# Side-chain swaps in a minibinder against a Micromonospora dihydrodipicolinate reductase C-terminal domain-containing protein

The starting design is a 63-residue minibinder, modelled with its first β-strand paired to a strand of the target and its neighboring side chains resting against a target helix. The target is a dihydrodipicolinate reductase C-terminal domain-containing protein from Micromonospora, possibly a single domain of it.

Target sequence: MTGSSAPVAGVVGATGRFGAALCSALESAGVSIGLRASRAGWTVVEPPTVVFDVSGPECFDRTVRLCRQWSAALVYAVSAVPDAHADRLRQLGRELPVVRATNLSIGHWIQVRLLEAVASLGPSLPVLPVAAVWERHPVTKADRPSASARELAEVWRASSGAPAADLTSVRAGHPVSDHAVQLDLPDESVTIAHAVTGIGAAVRGALLLLPWVSTAPTGLVTAHHIYEDIVAKGARHAASPHH

Starting design: MLEEVIEILKRAWKGRHQLKWLKIDGREYLLVITEEGNKIVLDREDRPVAKIEDDKVYPIPLR

In silico complex, binder last:
């Protein structure tokens, strides 16, 4: 079963919890893994065509260098990206397909879409809701509030024109990642909530990116852009696709 | 010869190999270990700067 056009995955951060789960999922899906990289070294069985960097910012220079060497597309799934690295991802996007994925969970994408839909009605609503963002993570999480909580608050502000939503962070419990946006109206409220109960959520999100990225043109996009494009193309699947 | 090392690297990049990151006097180098056992050290600009044979370092002159 050989296809000269079949993607070959690379995983930077392959021995971390998420990286190991991603490798297992890629194998179960029949995807060749040509690169497994860790701090101990980089083992190449076959040059990758798509590299998932799920490690940390310390590997950034190495990942970019090797993606250039192999002309491999990059899915950069390291959270909290410094401005200097963000600029260099844009620059790399002039040479290669690059995906920036700060949160790979499909559920997070759905949550953002729902929030945007409500926020876009803002000028037409008789009363604009007052928004607050709640998030809960284990006591071991260093950043407060979470990157996803900041993103939800910014989505509300940018899409509705309202002041920044209040943010409440809870550090309690074991491996959970919970986010809710509470939208208060007179005498009622609406809550848009997302909860992660396992690492598989982000792993599935990463796998959905692979076919798209494998044939992507040069450019920098977000994982959410890709999920939107997949849905749009799926709606037109019965007709002859054009692109 | 530099040209011979460049050809070894071209083959290596297309096949099996190991990569290790070396830090020497604050500078980072990339050690490429080819399937055939060649050990070539690259600087940050991907220029070959040394070859390792029998645990000895042989500098590669620039041209």
């Amino acid at each position: 079963m050989t296809g000269s056009s079949a993607p070959v995955a690379g995983v930077v951060g392959a021995t971390g919890r998420f990286g190991a789960a991603l490798c297992s999922a890629l194998e179960s899906a029949g995807v060749s893994i040509g690169l497994r990289a860790s701090r101990a070294g980089w083992t190449v069985v076959e040059p990758p065509t798509v590299v998932f960097d799920v490690s940390g910012p310390e590997c950034f220079d190495r990942t970019v260098r090797l993606c250039r060497q192999w002309s491999a597309a990059l899915v950069y799934a390291v959270s909290a990206v410094p401005d200097a690295h963000a600029d260099r991802l844009r620059q790399l996007g002039r040479e290669l397909p690059v995906v920036r994925a700060t949160n790979l969970s499909i559920g997070h994408w759905i949550q953002v879409r729902l929030l945007e839909a409500v926020a876009s009605l803002g000028p037409s609503l008789p009363v604009l809701p007052v928004a607050a963002v709640w998030e809960r993570h284990p006591v071991t999480k260093a950043d407060r509030p979470s990157a996803s909580a900041r993103e939800l608050a910014e989505v509300w502000r940018a899409s509705s024109g309202a002041p920044a939503a209040d943010l409440t962070s809870v550090r309690a419990g074991h491996p959970v990642s919970d986010h809710a946006v509470q939208l208060d109206l007179p005498d009622e409220s609406v809550t848009i909530a997302h909860a992660v109960t396992g690492i598989g959520a982000a792993v599935r999100g990463a796998l959905l990116l692979l076919p798209w990225v494998s044939t992507a043109p040069t450019g920098l996009v977000t994982a959410h852009h890709i999920y939107e494009d997949i849905v749009a193309k799926g709606a037109r699947h019965a007709a002859s696709p054009h692109h | 010869m530099l040209e011979e090392v460049i050809e070894i690297l071209k083959r290596a990049w297309k096949g099996r190999h190991q990569l290790k990151w070396l830090k020497i006097d604050g500078r980072e180098y990339l050690l490429v270990i080819t399937e055939e056992g060649n050990k070539i050290v690259l600087d940050r600009e991907d220029r070959p700067v040394a070859k390792i044979e029998d645990d000895k370092v042989y500098p590669i002159p620039l041209r």

Binder residues His17 and Leu19 form backbone hydrogen bonds with the target's Val44 and Trp42, respectively. The binder's Trp13, Leu19, Trp21 and Leu30 cover the helix face running from target Arg62 to Trp70, while its Glu28 and Asp46 form salt bridges with target Arg62 and Arg65.

All structures and changes in binding described here are computational predictions, unconfirmed by measurement. Each mutant is compared with the parent sequence, the best design up to that point, and a swap is carried forward only if it improves on that parent.

## 1. R16L

The R16L mutant looks like a large step backward in predicted binding. In the parent, the binder's loop residue Arg16 lies against target Val45; with leucine, the model cannot place the binder reliably. A hydrophobic residue might seem a good match for valine, but arginine's reach or charge apparently matters more.

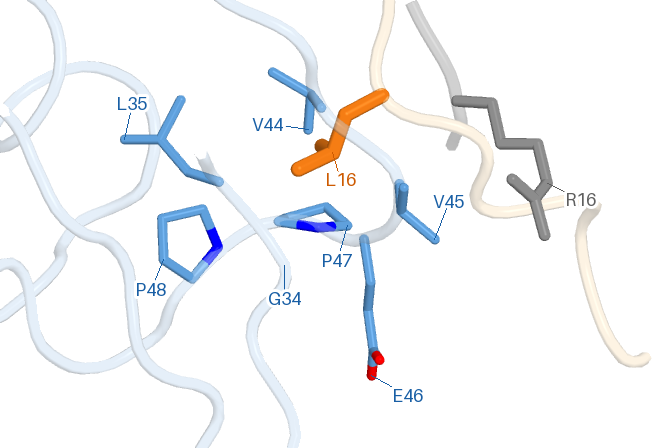
R16L overlaid on the parent's pose near target Val44, Val45 and Pro47, with the old side chain in gray, the new one in orange and target residues in blue. The close-ups each come from a single predicted structure, whose polar contacts are dashed; the text follows the consensus of the predictions, so the two can differ.

## 2. W21M

W21M yields a binder predicted to grip the target far less firmly than the parent sequence does. Trp21, on the binder's first strand, contacts target Trp42, Arg62, Arg65 and Leu66, and the mutant has no dependable docked position. Flexible methionine probably cannot replace a broad ring suited to both hydrophobic and arginine side chains.

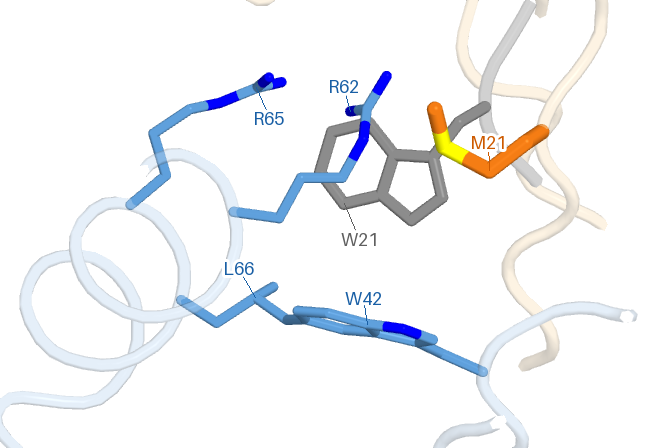
W21M with target Trp42, Arg62, Arg65 and Leu66.

## 3. D43E

With D43E, the modelled complex seems much more loosely bound. The binder's loop residue Asp43 hydrogen-bonds to target Arg65 through its backbone, and glutamate leaves the binding mode uncertain. Since the charge is preserved, the longer side chain may disturb the loop that presents this backbone.

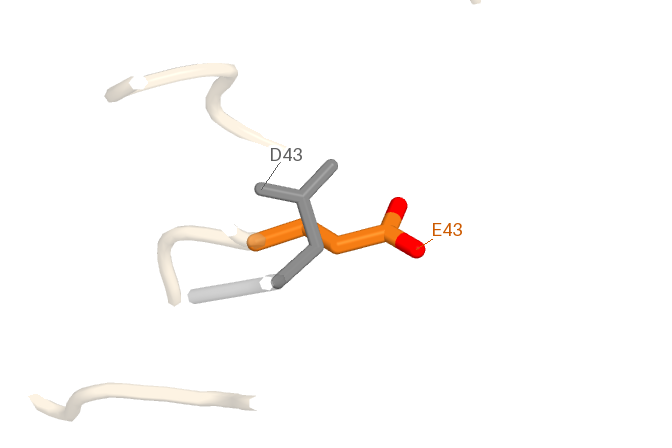
D43E overlaid on the parent's pose, with no target residue close enough to be drawn.

## 4. I6E

According to the structural model, I6E increases binding to the target. Position 6 lies in the binder's first helix, and neither isoleucine nor glutamate touches the target consistently, so contacts do not explain the gain. An indirect effect on the fold or overall charge is possible. This mutant becomes the parent sequence.

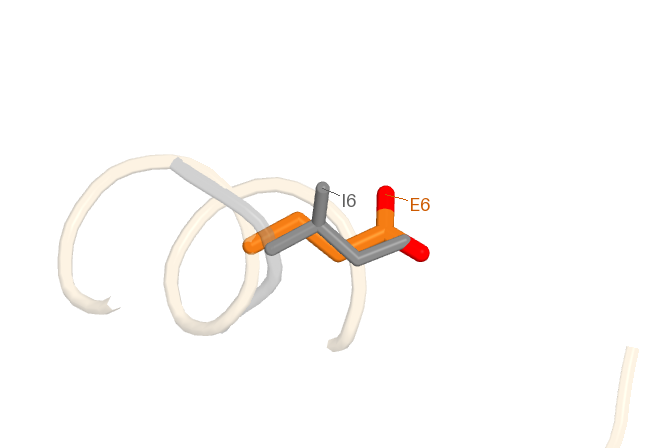
I6E, with no target residue near enough to appear.

## 5. R16M

The R16M mutant looks like a major setback in the prediction. Binder Met16 rests against target Val45 just as arginine does, so this contact alone is insufficient. Taken with the leucine result, this suggests that the position benefits from arginine's charged, polar end, although no partner for that group is evident.

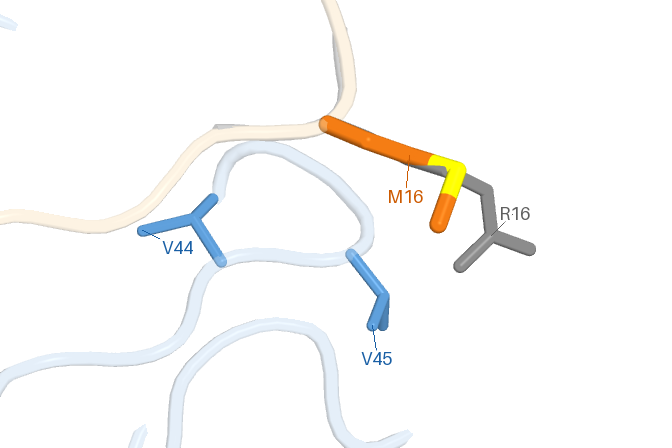
R16M beside target Val44 and Val45.

## 6. W13F

W13F gives a binder whose predicted grip is much weaker than the parent's. From the binder's first helix, Trp13 reaches target Leu66 and Gln69, whereas phenylalanine reaches only Gln69. The smaller ring likely leaves hydrophobic surface on Leu66 uncovered.

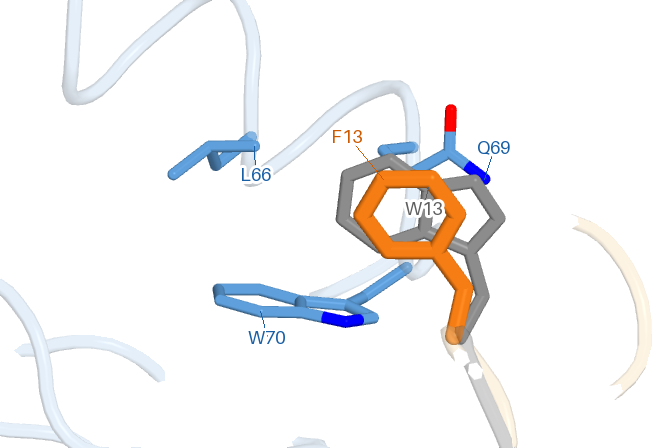
W13F with target Leu66, Gln69 and Trp70.

## 7. H17F

With H17F, the complex is predicted to be far more loosely bound. Binder His17 pairs its backbone with target Val44 and also leans against that residue, but the phenylalanine mutant finds no convincing placement. The larger ring may be difficult to accommodate while the strands stay paired.

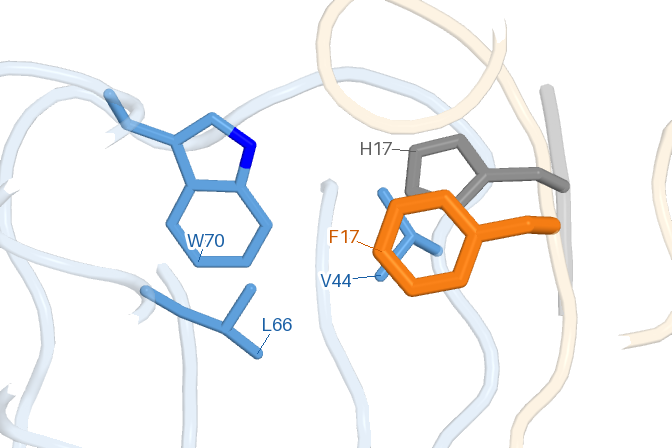
H17F with target Val44, Leu66 and Trp70.

## 8. L19H

In the structural model, L19H sharply decreases binding. Binder Leu19 pairs with the backbone of target Trp42 and nestles among Trp42, Leu66 and Trp70. With histidine, the docking becomes unreliable, plausibly because a polar ring is a poor fit for this hydrophobic patch.

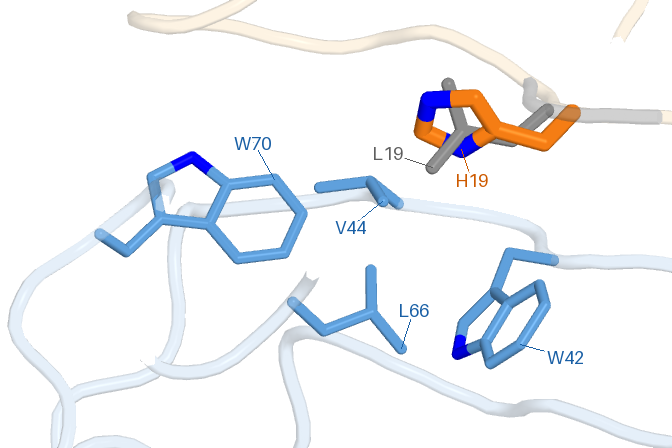
L19H with target Trp42, Val44, Leu66 and Trp70.

## 9. E28W

The E28W mutant appears much worse in predicted binding. Glu28, on the binder's second strand, forms a salt bridge with target Arg62, and no trustworthy complex emerges with tryptophan. The swap removes the complementary charge and adds bulk, and either could contribute.

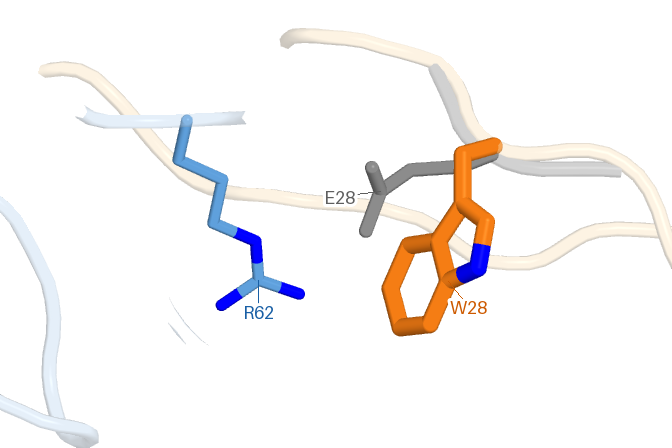
E28W overlaid on the parent's pose beside target Arg62.

## 10. H17G

H17G produces a binder expected to hold the target far less firmly. Binder Gly17 keeps the backbone pairing with target Val44 but loses the side-chain contact. Elsewhere, binder Trp13 gains contact and a backbone hydrogen bond with target Trp70, and binder Leu19 reaches Val44. These additions apparently cannot offset the missing side chain and glycine's tendency to loosen a strand.

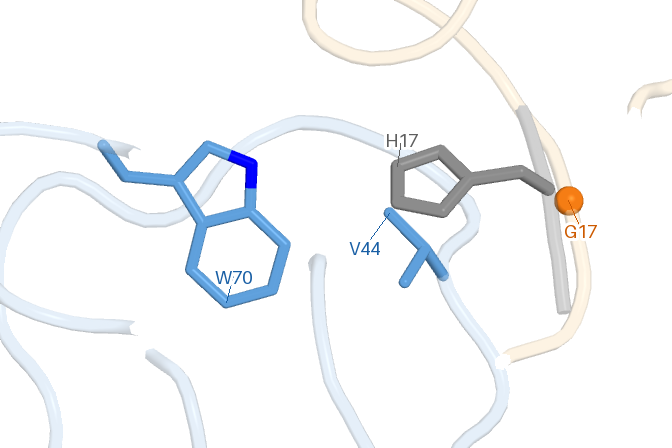
H17G with target Val44 and Trp70.

## 11. D43Y

With D43Y, the computed association seems far looser. The model no longer settles on a binding mode, so the hydrogen bond from the binder's Asp43 backbone to target Arg65 has no clear counterpart. Glutamate and tyrosine both fare poorly, suggesting that this loop needs aspartate's short side chain, although the contacts do not show why.

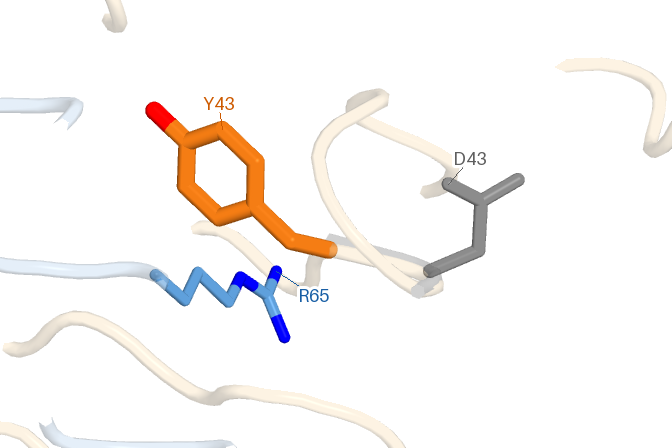
D43Y overlaid on the parent's pose near target Arg65.

## 12. E28Q

The model predicts that E28Q greatly decreases binding. Glutamine is close in shape to the binder's Glu28 but cannot form its salt bridge with target Arg62, and the binder's placement becomes uncertain. Because both this swap and tryptophan remove the negative charge, charge is the likely requirement.

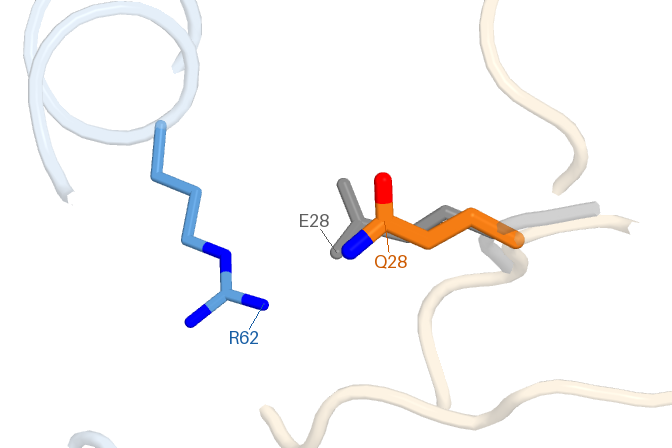
E28Q overlaid on the parent's pose next to target Arg62.

## 13. H17I

The H17I mutant looks like an improvement in predicted binding. Binder Ile17 retains both the backbone pairing and the side-chain contact with target Val44. The binder's Trp13 gains contact and a backbone hydrogen bond with target Trp70, and its Gln18 gains a hydrogen bond to the backbone of target Trp42. Meanwhile, binder Leu19 loses touch with Trp70, and binder Trp21 with Leu66.

The Trp13 gains also occur with glycine, so they cannot alone account for the result. More likely, compact, β-branched isoleucine supports the strand while fitting well against valine. The parent sequence now carries I6E and H17I.

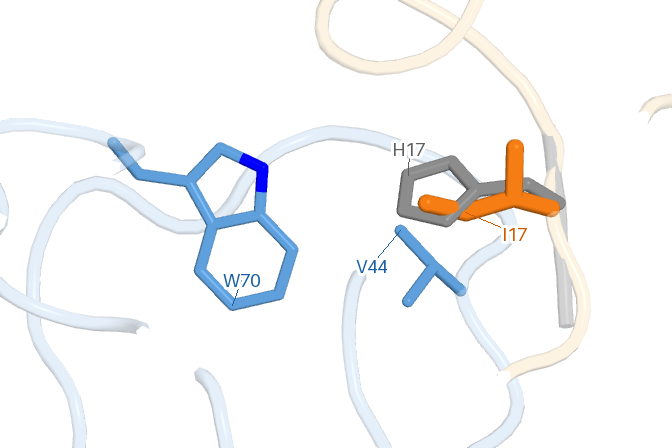
H17I with target Val44 and Trp70.

## 14. Q18E

Q18E yields a binder predicted to grip the target about as firmly as the parent does. Like glutamine, Glu18 on the binder's first strand touches and hydrogen-bonds to target Thr43. Lacking an amide donor, it loses the bond to the backbone of target Trp42, while binder Lys20 gains one to the backbone of target Ala40. These changes may roughly cancel, and the parent keeps Gln18.

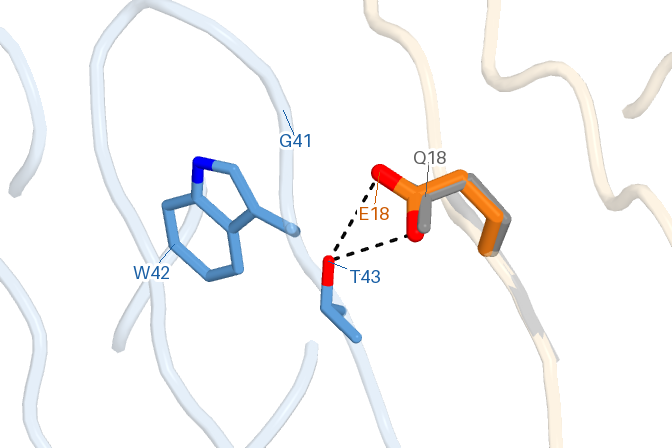
Q18E with target Gly41, Trp42 and Thr43.

## 15. I17W

With I17W, the predicted complex seems much less tightly bound. Binder Ile17 sits against target Val44 with their backbones paired, whereas the tryptophan mutant cannot be docked with any certainty. As with phenylalanine, a large ring probably crowds this site.

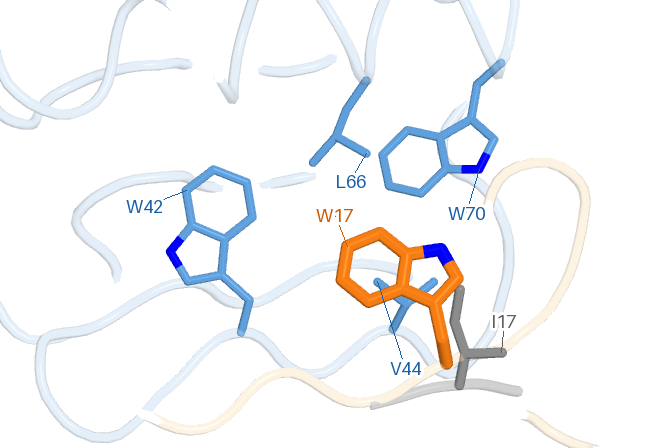
I17W with target Trp42, Val44, Leu66 and Trp70.

## 16. I17Y

According to the model, I17Y strongly reduces binding. Binder Tyr17 preserves isoleucine's interactions with target Val44 and adds a hydrogen bond to target Trp70. However, binder Trp13 loses its contacts with Leu66 and Trp70, including its backbone hydrogen bond. The ring seems to win its new bond by displacing a more valuable neighbor, and the parent keeps Ile17.

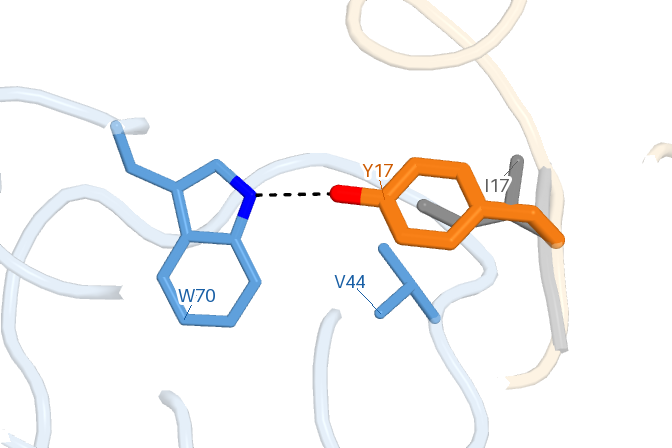
I17Y with target Val44 and Trp70.

## Final design and target preferences

The best design carries I6E and H17I. It is predicted to bind far better than the starting design, and its interface is modelled with confidence.

Final design: MLEEVEEILKRAWKGRIQLKWLKIDGREYLLVITEEGNKIVLDREDRPVAKIEDDKVYPIPLR

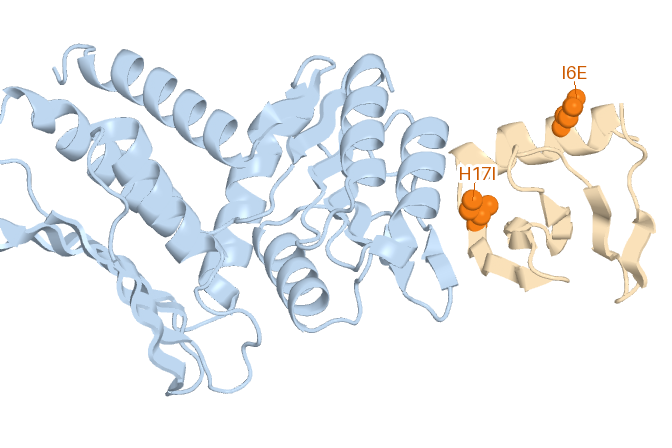
The whole final complex, with the target in pale blue, the binder in pale orange and the side chains that differ from the start as orange spheres.

The predictions favor a binder strand that pairs with target Trp42 and Val44 through positions 19 and 17. Leucine suits the hydrophobic patch at binder position 19, while position 17 does best with compact isoleucine and tolerates histidine. Between them, glutamine or glutamate can engage target Thr43. Tryptophans at binder positions 13 and 21 cover the target helix, and Glu28 and Asp46 complement its Arg62 and Arg65, although Asp46 is untested. The models also prefer Arg16, Asp43 and, away from the interface, Glu6, for reasons the contacts leave open.

The swaps they disfavor are glycine or large aromatic rings at position 17, polar histidine at 19, smaller replacements for either tryptophan, hydrophobic substitutes for Arg16, loss of the charge at 28, and longer side chains at 43.